# Fitting a nanobody to a YCII-related domain

How does a binder grip a surface where oily side chains lie among charges and exposed backbone? It has to cover the nonpolar patches without stranding polar groups away from water. That is the problem posed by this YCII-related domain-containing protein from Solirubrobacterales, at a site made of a helix and an adjoining loop.

Target sequence: MPSFLFSFRAPRDYAPTADTRADWNGFFQGLSPHLEDIGNPIFSRQSVGETGGATVLGGYTLINAGSLEEARELAAGCPLVTRGGGVEIGEITPLSEMPGATRAGSQTTTA

Starting nanobody: EVQLVESGGGLVQAGGSLRLSCVASGITDPIIKAAWYRQPPGNERDWVATIDLKKTTYADSVKGRFTVSRDNAKNTLYLQMNSLEPEDTATYYCWDVMDRIWGQGTLVTVSS

Here is the predicted structure of the unmutated complex.
Amino acid sequence: MPSFLFSFRAPRDYAPTADTRADWNGFFQGLSPHLEDIGNPIFSRQSVGETGGATVLGGYTLINAGSLEEARELAAGCPLVTRGGGVEIGEITPLSEMPGATRAGSQTTTA
Amino acid sequence: EVQLVESGGGLVQAGGSLRLSCVASGITDPIIKAAWYRQPPGNERDWVATIDLKKTTYADSVKGRFTVSRDNAKNTLYLQMNSLEPEDTATYYCWDVMDRIWGQGTLVTVSS
């Protein structure tokens, strides 16, 4: 089953509250059947090169889903979406599918 | 304000067992991700175990002897410690990863 990175993008002034904690709890509970790695929050960050925008990297989660559209539907419940942030979603390419990355006969390489 | 209070520490003979508790207050929702650490006398804090919604993971030194669990209805995390060794002597702390909150710690002393 394909893996997806949820990269959580928080507004620069994001601050946790009791309401945000409740919303995150509900979000992760709903993700539970799909969780590969719940991940961690990110509080310390630096940038090299252009990573601009109104939001900052706030954390990550890895999930399994049948498609990018399903992953997008799962991400729609993220508490940041209604608070000036959001989720950047990437489908993780397995090594066995990368051009020139795998030898013939090896089809078990995972991302 | 979220607060964590550990309990259940004490003196135990080698080979014995203890169950530590970590009670979270000031919240109504379960802790999403937590960890146990320990600080042996005169040393730095060492990671012991992690629990999230899906899985548990353990330091090699405690695998097979320690089990982390939770009771979400009580907002309580547990560390079951079996086959204790003198090297397990430490102050044990729970850590709420998402809120970045430490407990005050509970002392475990394992005698020979």

All structures and effects described here are computed by modelling the interface, and none is measured. Residues are numbered sequentially along each chain, not by an antibody scheme. Every mutation is in the binder, and each variant is built on and compared with the parent, the best design so far.

## 1. Ile27 to Val

How does the Ile27 to Val variant stack up against the parent on predicted binding? Roughly level. In CDR1, valine rests against target Arg21 just as isoleucine does, so the extra methyl group seems dispensable. The starting design remains the parent.

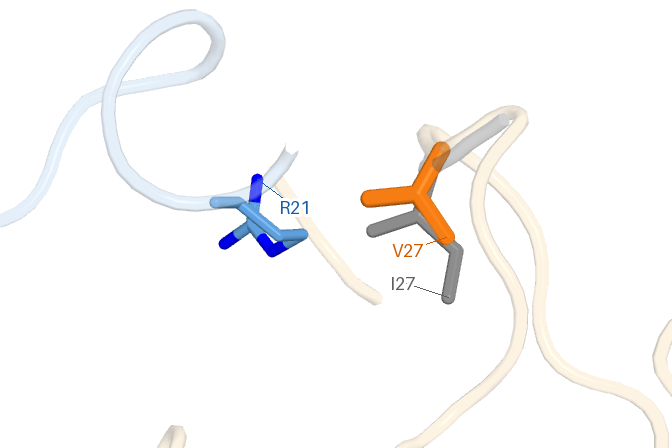
Ile27 to Val beside target Arg21, with the old side chain gray, the new one orange and target residues blue. The close-ups each come from a single predicted structure, whose polar contacts are dashed; a bond that most other predictions lack is treated as absent in the text.

## 2. Ile27 to Leu, Asp96 to Glu

True or false: Ile27 to Leu with Asp96 to Glu costs some predicted binding. False; it is retained. Leucine only grazes target Arg21, and in CDR3, Glu96 loses the faint contact that aspartate makes with the same arginine. Neither contact appears to matter much, and the parent stays.

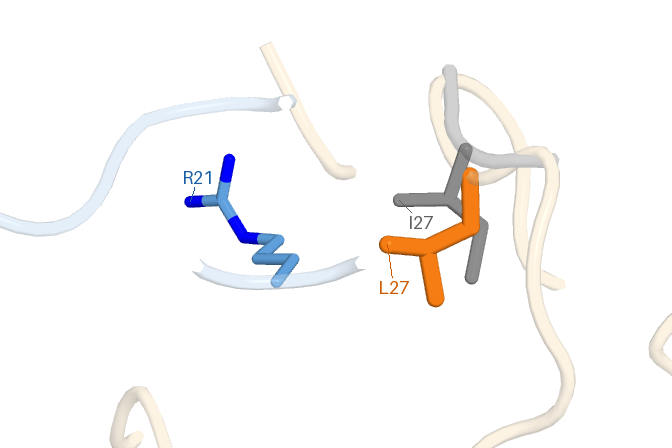
Ile27 to Leu beside target Arg21.

## 3. Asp29 to Tyr, Ile32 to Leu

With Asp29 to Tyr and Ile32 to Leu in CDR1, does the modelled binder become less sticky? No, about equally sticky. Tyrosine keeps target Ala22 and Asn25 and adds Arg21, which binder Ile27 releases. Leucine holds target Asn25 and Phe28 but trades Trp24 for Ile38, which binder Met98 also reaches. Gains and losses may cancel, and neither mutation is kept.

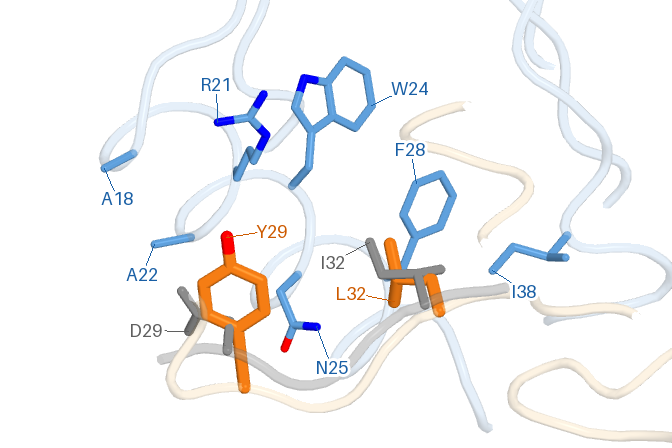
Asp29 to Tyr and Ile32 to Leu, with target Arg21, Trp24, Asn25, Phe28 and Ile38.

## 4. Ile27 to Pro

Does Ile27 to Pro improve complementarity with the target? No, predicted binding is essentially unchanged. Proline makes only glancing contact with target Arg21, while binder Val2 moves onto it. Binder Met98 gains target Phe28, and binder Leu53 loses target Gln29. Position 27 evidently tolerates even a rigid ring, and the parent stands.

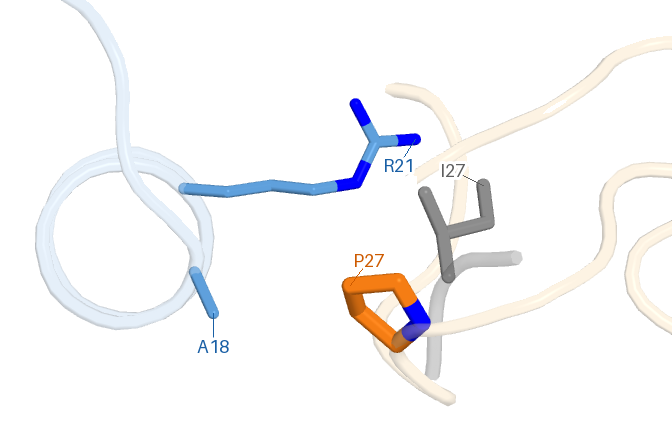
Ile27 to Pro near target Ala18 and Arg21.

## 5. Asp29 to Glu, Leu53 to Met

Weaker or stronger: the binder with Asp29 to Glu and Leu53 to Met? Stronger, by prediction. Glutamate keeps target Asn25 and exchanges Ala22 for Arg21. In CDR2, leucine covers target Phe28, Gln29 and Ile38, and the longer, flexible methionine adds Ser32 and Leu35. Binder Lys55 also gains a salt bridge to target Asp37, and binder Asp99 packs against target Arg21. Wider coverage may help, but the credit belongs to the pair, and this variant becomes the parent.

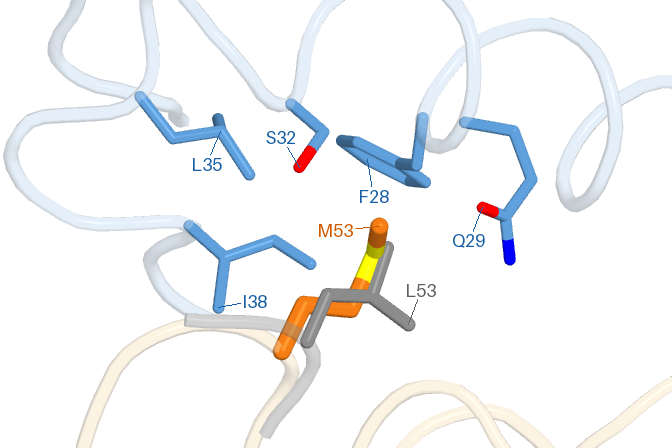
Leu53 to Met among target Phe28, Gln29, Ser32, Leu35 and Ile38.

## 6. Asp52 to Ala

Is it true that Asp52 to Ala leaves binding unaffected? No, it is predicted to drop. This CDR2 aspartate lies near the like charge of target Asp37, but it also packs against target Ile38, which alanine scarcely reaches. Binder Ile32 loses that isoleucine too, and binder Met53 and Lys54 leave target Leu35. The lost packing probably outweighs any relief from repulsion, so Asp52 stays.

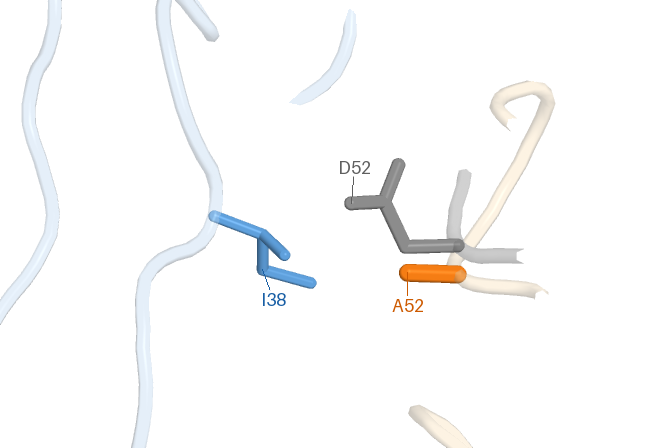
Asp52 to Ala beside target Ile38.

## 7. Lys54 to Ile

How does Lys54 to Ile compare with the parent on predicted binding? It comes out ahead. In the parent, this CDR2 lysine leans on target Leu35 without forming a salt bridge. Isoleucine keeps that contact and adds target Glu36. A branched hydrocarbon plausibly suits the leucine better than a flexible, charged chain does. This variant is the new parent.

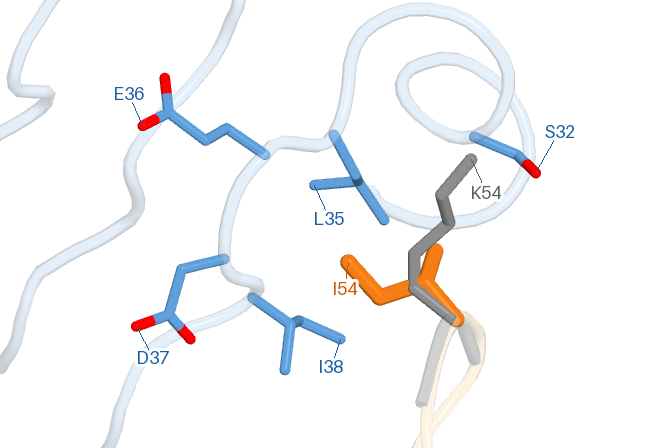
Lys54 to Ile near target Leu35, Glu36 and Asp37.

## 8. Asp52 to Glu, Asp99 to Asn

True or false: Asp52 to Glu with Asp99 to Asn costs predicted binding. True, and the loss is large. Glutamate adds a hydrogen bond to the backbone of target Ile38 but remains near Asp37. In CDR3, neutral asparagine gives up the salt bridge to target Arg21. Binder Lys55 swaps its salt bridge with target Asp37 for a hydrogen bond to the Glu36 backbone, and binder Ile27 and Met53 shed some packing. The broken charge pairs are a likely cause, though the mutations cannot be judged separately. Both are dropped.

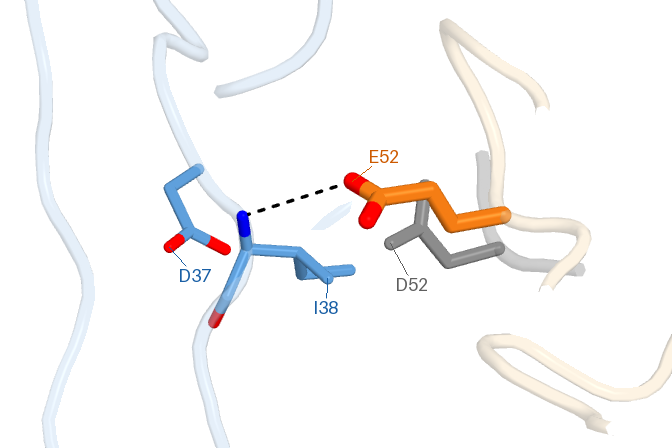
Asp52 to Glu beside target Asp37 and Ile38.

## 9. Ile32 to Phe, Met53 to Val

Do Ile32 to Phe and Met53 to Val make the modelled binder less sticky? Yes, far less. Phenylalanine trades target Trp24 for Gln29, while the short valine abandons target Phe28, Gln29 and Ser32 and only brushes Leu35 and Ile38. Binder Pro30 loses its backbone hydrogen bond to target Asn25, and binder Lys55 its salt bridge. A bulkier residue apparently cannot make up for a shrunken neighbour here, and the parent is kept.

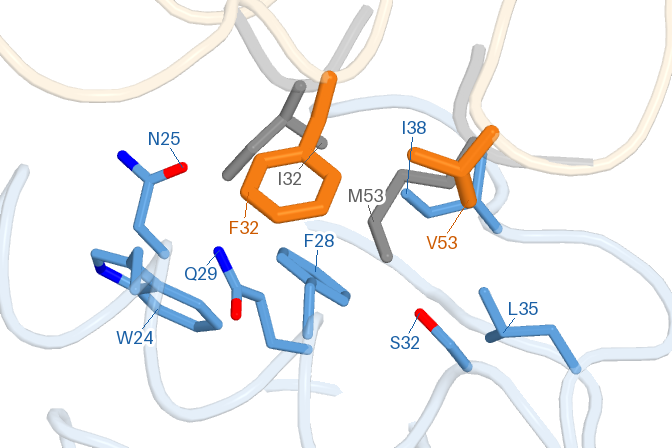
Ile32 to Phe and Met53 to Val, with target Trp24, Phe28, Gln29, Leu35 and Ile38.

## 10. Glu29 to Asp

Does returning Glu29 to Asp improve the fit? No, predicted binding is about the same. Both acids sit against target Ala22 and Asn25 in this background, although binder Ile32 slips off target Ile38. The acid's length seems unimportant, and Glu29 stays.

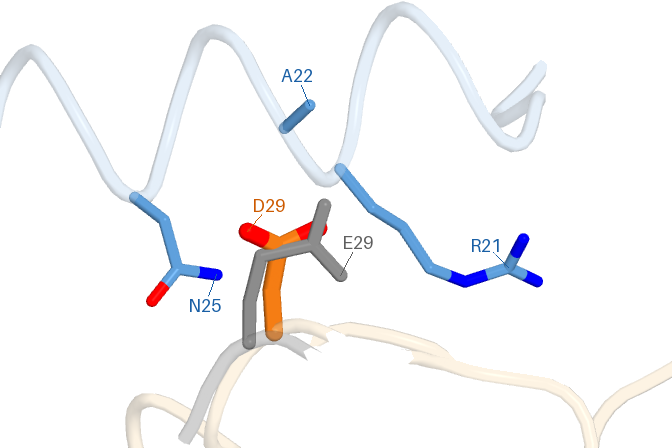
Glu29 to Asp near target Arg21, Ala22 and Asn25.

## 11. Met53 to Leu

Weaker or stronger: the binder with Met53 returned to Leu? Neither, in the prediction. Leucine covers the same target patch apart from Ser32. Binder Glu29 and Asp96 gain salt bridges to target Arg21, binder Asp52 moves away from target Asp37, and binder Ile32 loses target Trp24 and Ile38. Neither of the mutations from variant 5 thus appears essential alone once Ile54 is present. Met53 stays.

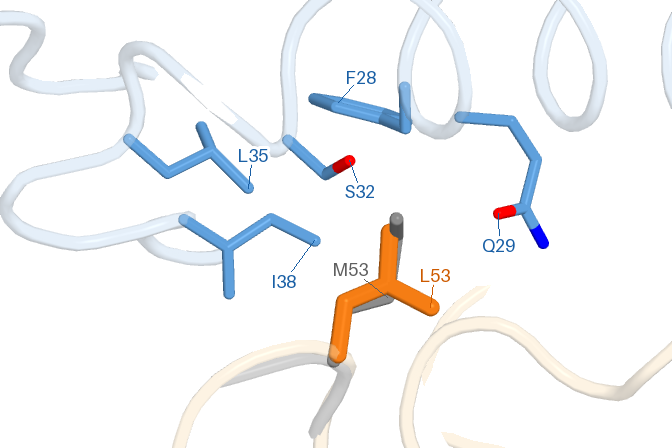
Met53 to Leu among target Phe28, Gln29, Ser32, Leu35 and Ile38.

## 12. Ile32 to Val

Is it true that Ile32 to Val makes no difference to binding? No, a drop is predicted. Isoleucine spans target Trp24, Asn25, Phe28 and Ile38, whereas valine reaches only Phe28 and Ile38. Being a methyl group shorter, it probably leaves part of the helix uncovered. Ile32 is retained.

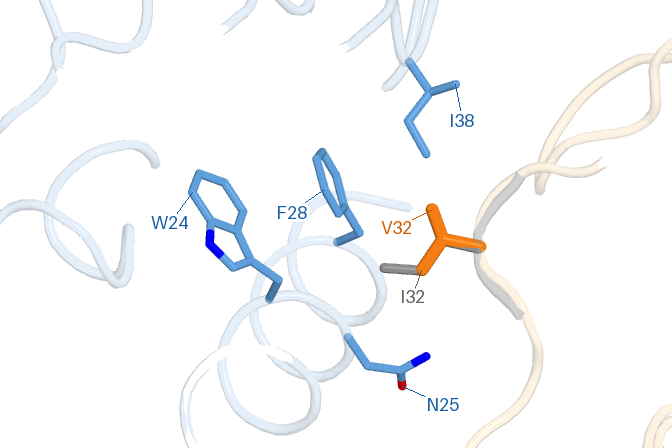
Ile32 to Val facing target Trp24, Asn25, Phe28 and Ile38.

## 13. Val97 to Phe, Arg100 to Lys

Where does Val97 to Phe with Arg100 to Lys stand on predicted binding? Behind the parent. In CDR3, phenylalanine keeps target Pro41 and adds Asn40, and lysine lies on target Phe43 as arginine does. Binder Met98 shifts from target Pro41 to Trp24. The ring may crowd its neighbour, or lysine may cover Phe43 less well than arginine's flat tip. Neither mutation is kept.

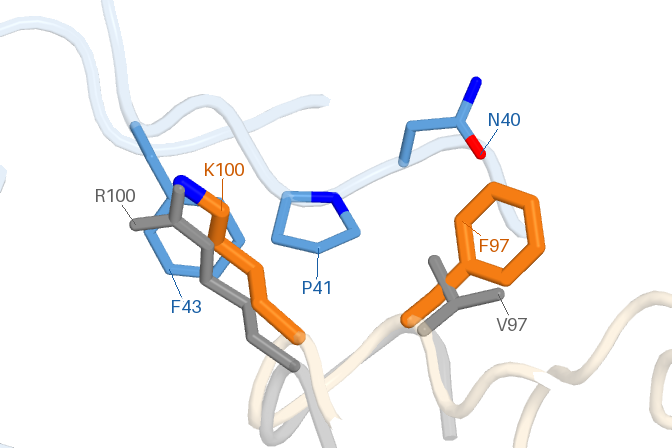
Val97 to Phe and Arg100 to Lys, with target Asn40, Pro41 and Phe43.

## 14. Pro30 to Ala, Arg100 to Leu

True or false: Pro30 to Ala with Arg100 to Leu sacrifices predicted binding. True. Alanine preserves CDR1's backbone hydrogen bond to target Asn25, and leucine still meets target Phe43, joined by binder Trp95. Binder Glu29 and Asp96 gain salt bridges to target Arg21, but binder Ile32 loses target Trp24 and Ile38, and binder Met98 loses target Pro41. Similar shifts are largely tolerated in variant 11, so the contacts leave the cause unclear. The parent stands.

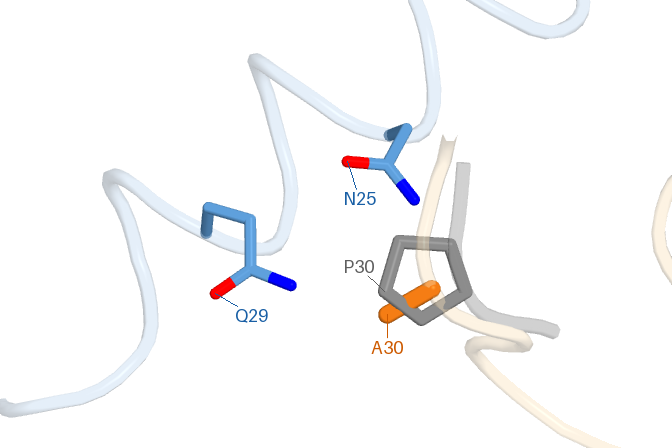
Pro30 to Ala near target Asn25 and Gln29.

## 15. Val97 to Glu

With Val97 to Glu, is the binder predicted to be less sticky? Yes, much less. Both side chains touch target Pro41, so the contacts alone do not explain it. Glutamate probably pays to shed water beside a nonpolar ring that offers its charge no partner. Val97 stays.

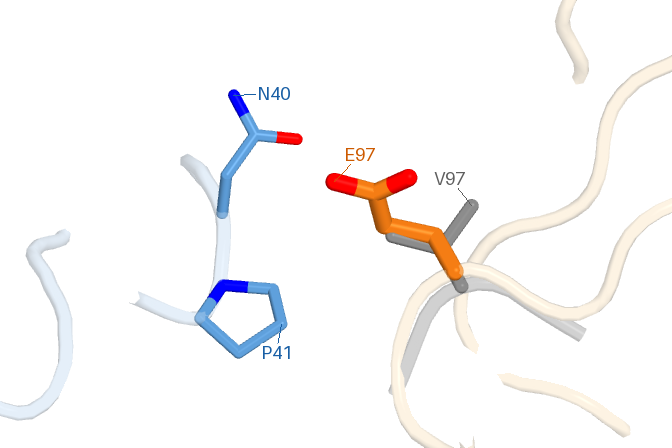
Val97 to Glu beside target Asn40 and Pro41.

## 16. Lys33 to Gly

Does Lys33 to Gly improve complementarity? No, predicted binding worsens sharply. This CDR1 lysine hydrogen-bonds to target Asn40 and the backbone of Gly39, while glycine makes no lasting contact. Binder Ile32 loses target Trp24 and Ile38, binder Met98 moves from target Pro41 to Trp24, and binder Ile54 gains target Asp37. The lysine seems to anchor the binder to the target loop, and it is retained.

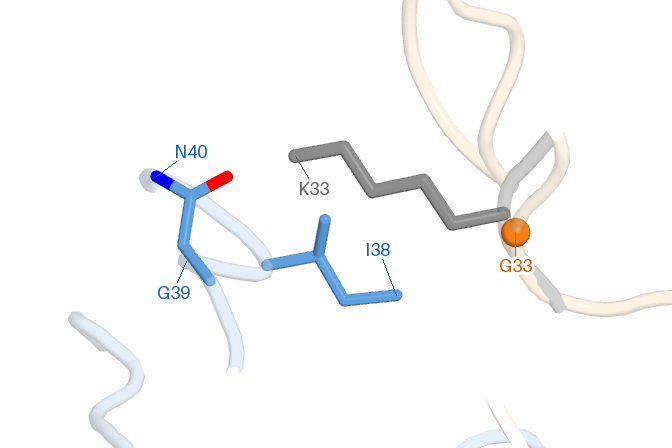
Lys33 to Gly facing target Ile38, Gly39 and Asn40.

## What does this target want from a binder?

The best design is variant 7, carrying Asp29 to Glu, Leu53 to Met and Lys54 to Ile. Its interface is confidently modelled, and its predicted binding is far better than that of the start.

Final sequence: EVQLVESGGGLVQAGGSLRLSCVASGITEPIIKAAWYRQPPGNERDWVATIDMIKTTYADSVKGRFTVSRDNAKNTLYLQMNSLEPEDTATYYCWDVMDRIWGQGTLVTVSS

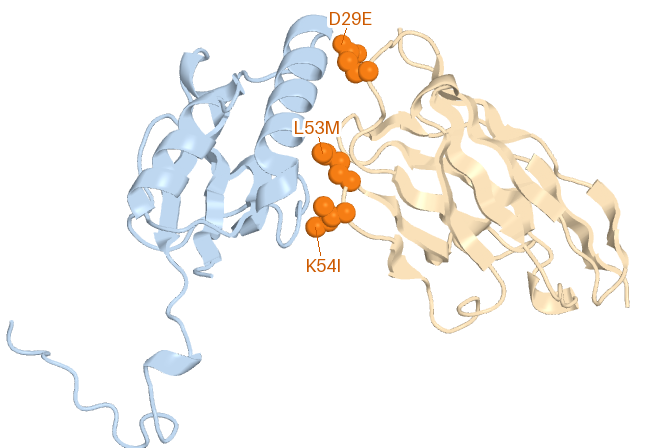
The final complex, target pale blue and binder pale orange, with side chains that differ from the start as orange spheres.

The predictions favor a nonpolar centre over target Trp24, Phe28, Leu35 and Ile38, supplied by binder Ile32, methionine or leucine at 53, and Ile54. Beside it, they favor binder Lys33 to hydrogen-bond with the target loop, Asp52 against target Ile38, and a small nonpolar Val97 on target Pro41.

The salt bridges from binder Lys55 to target Asp37 and from binder Asp99 to target Arg21 look worth keeping, as do binder Pro30 and Arg100, though none is tested alone. Binder positions 27 and 29 are more forgiving. The predictions argue against shortening the side chains at binder positions 32, 33 or 52, placing an acid against target Pro41, or assuming that an added polar contact makes up for lost packing.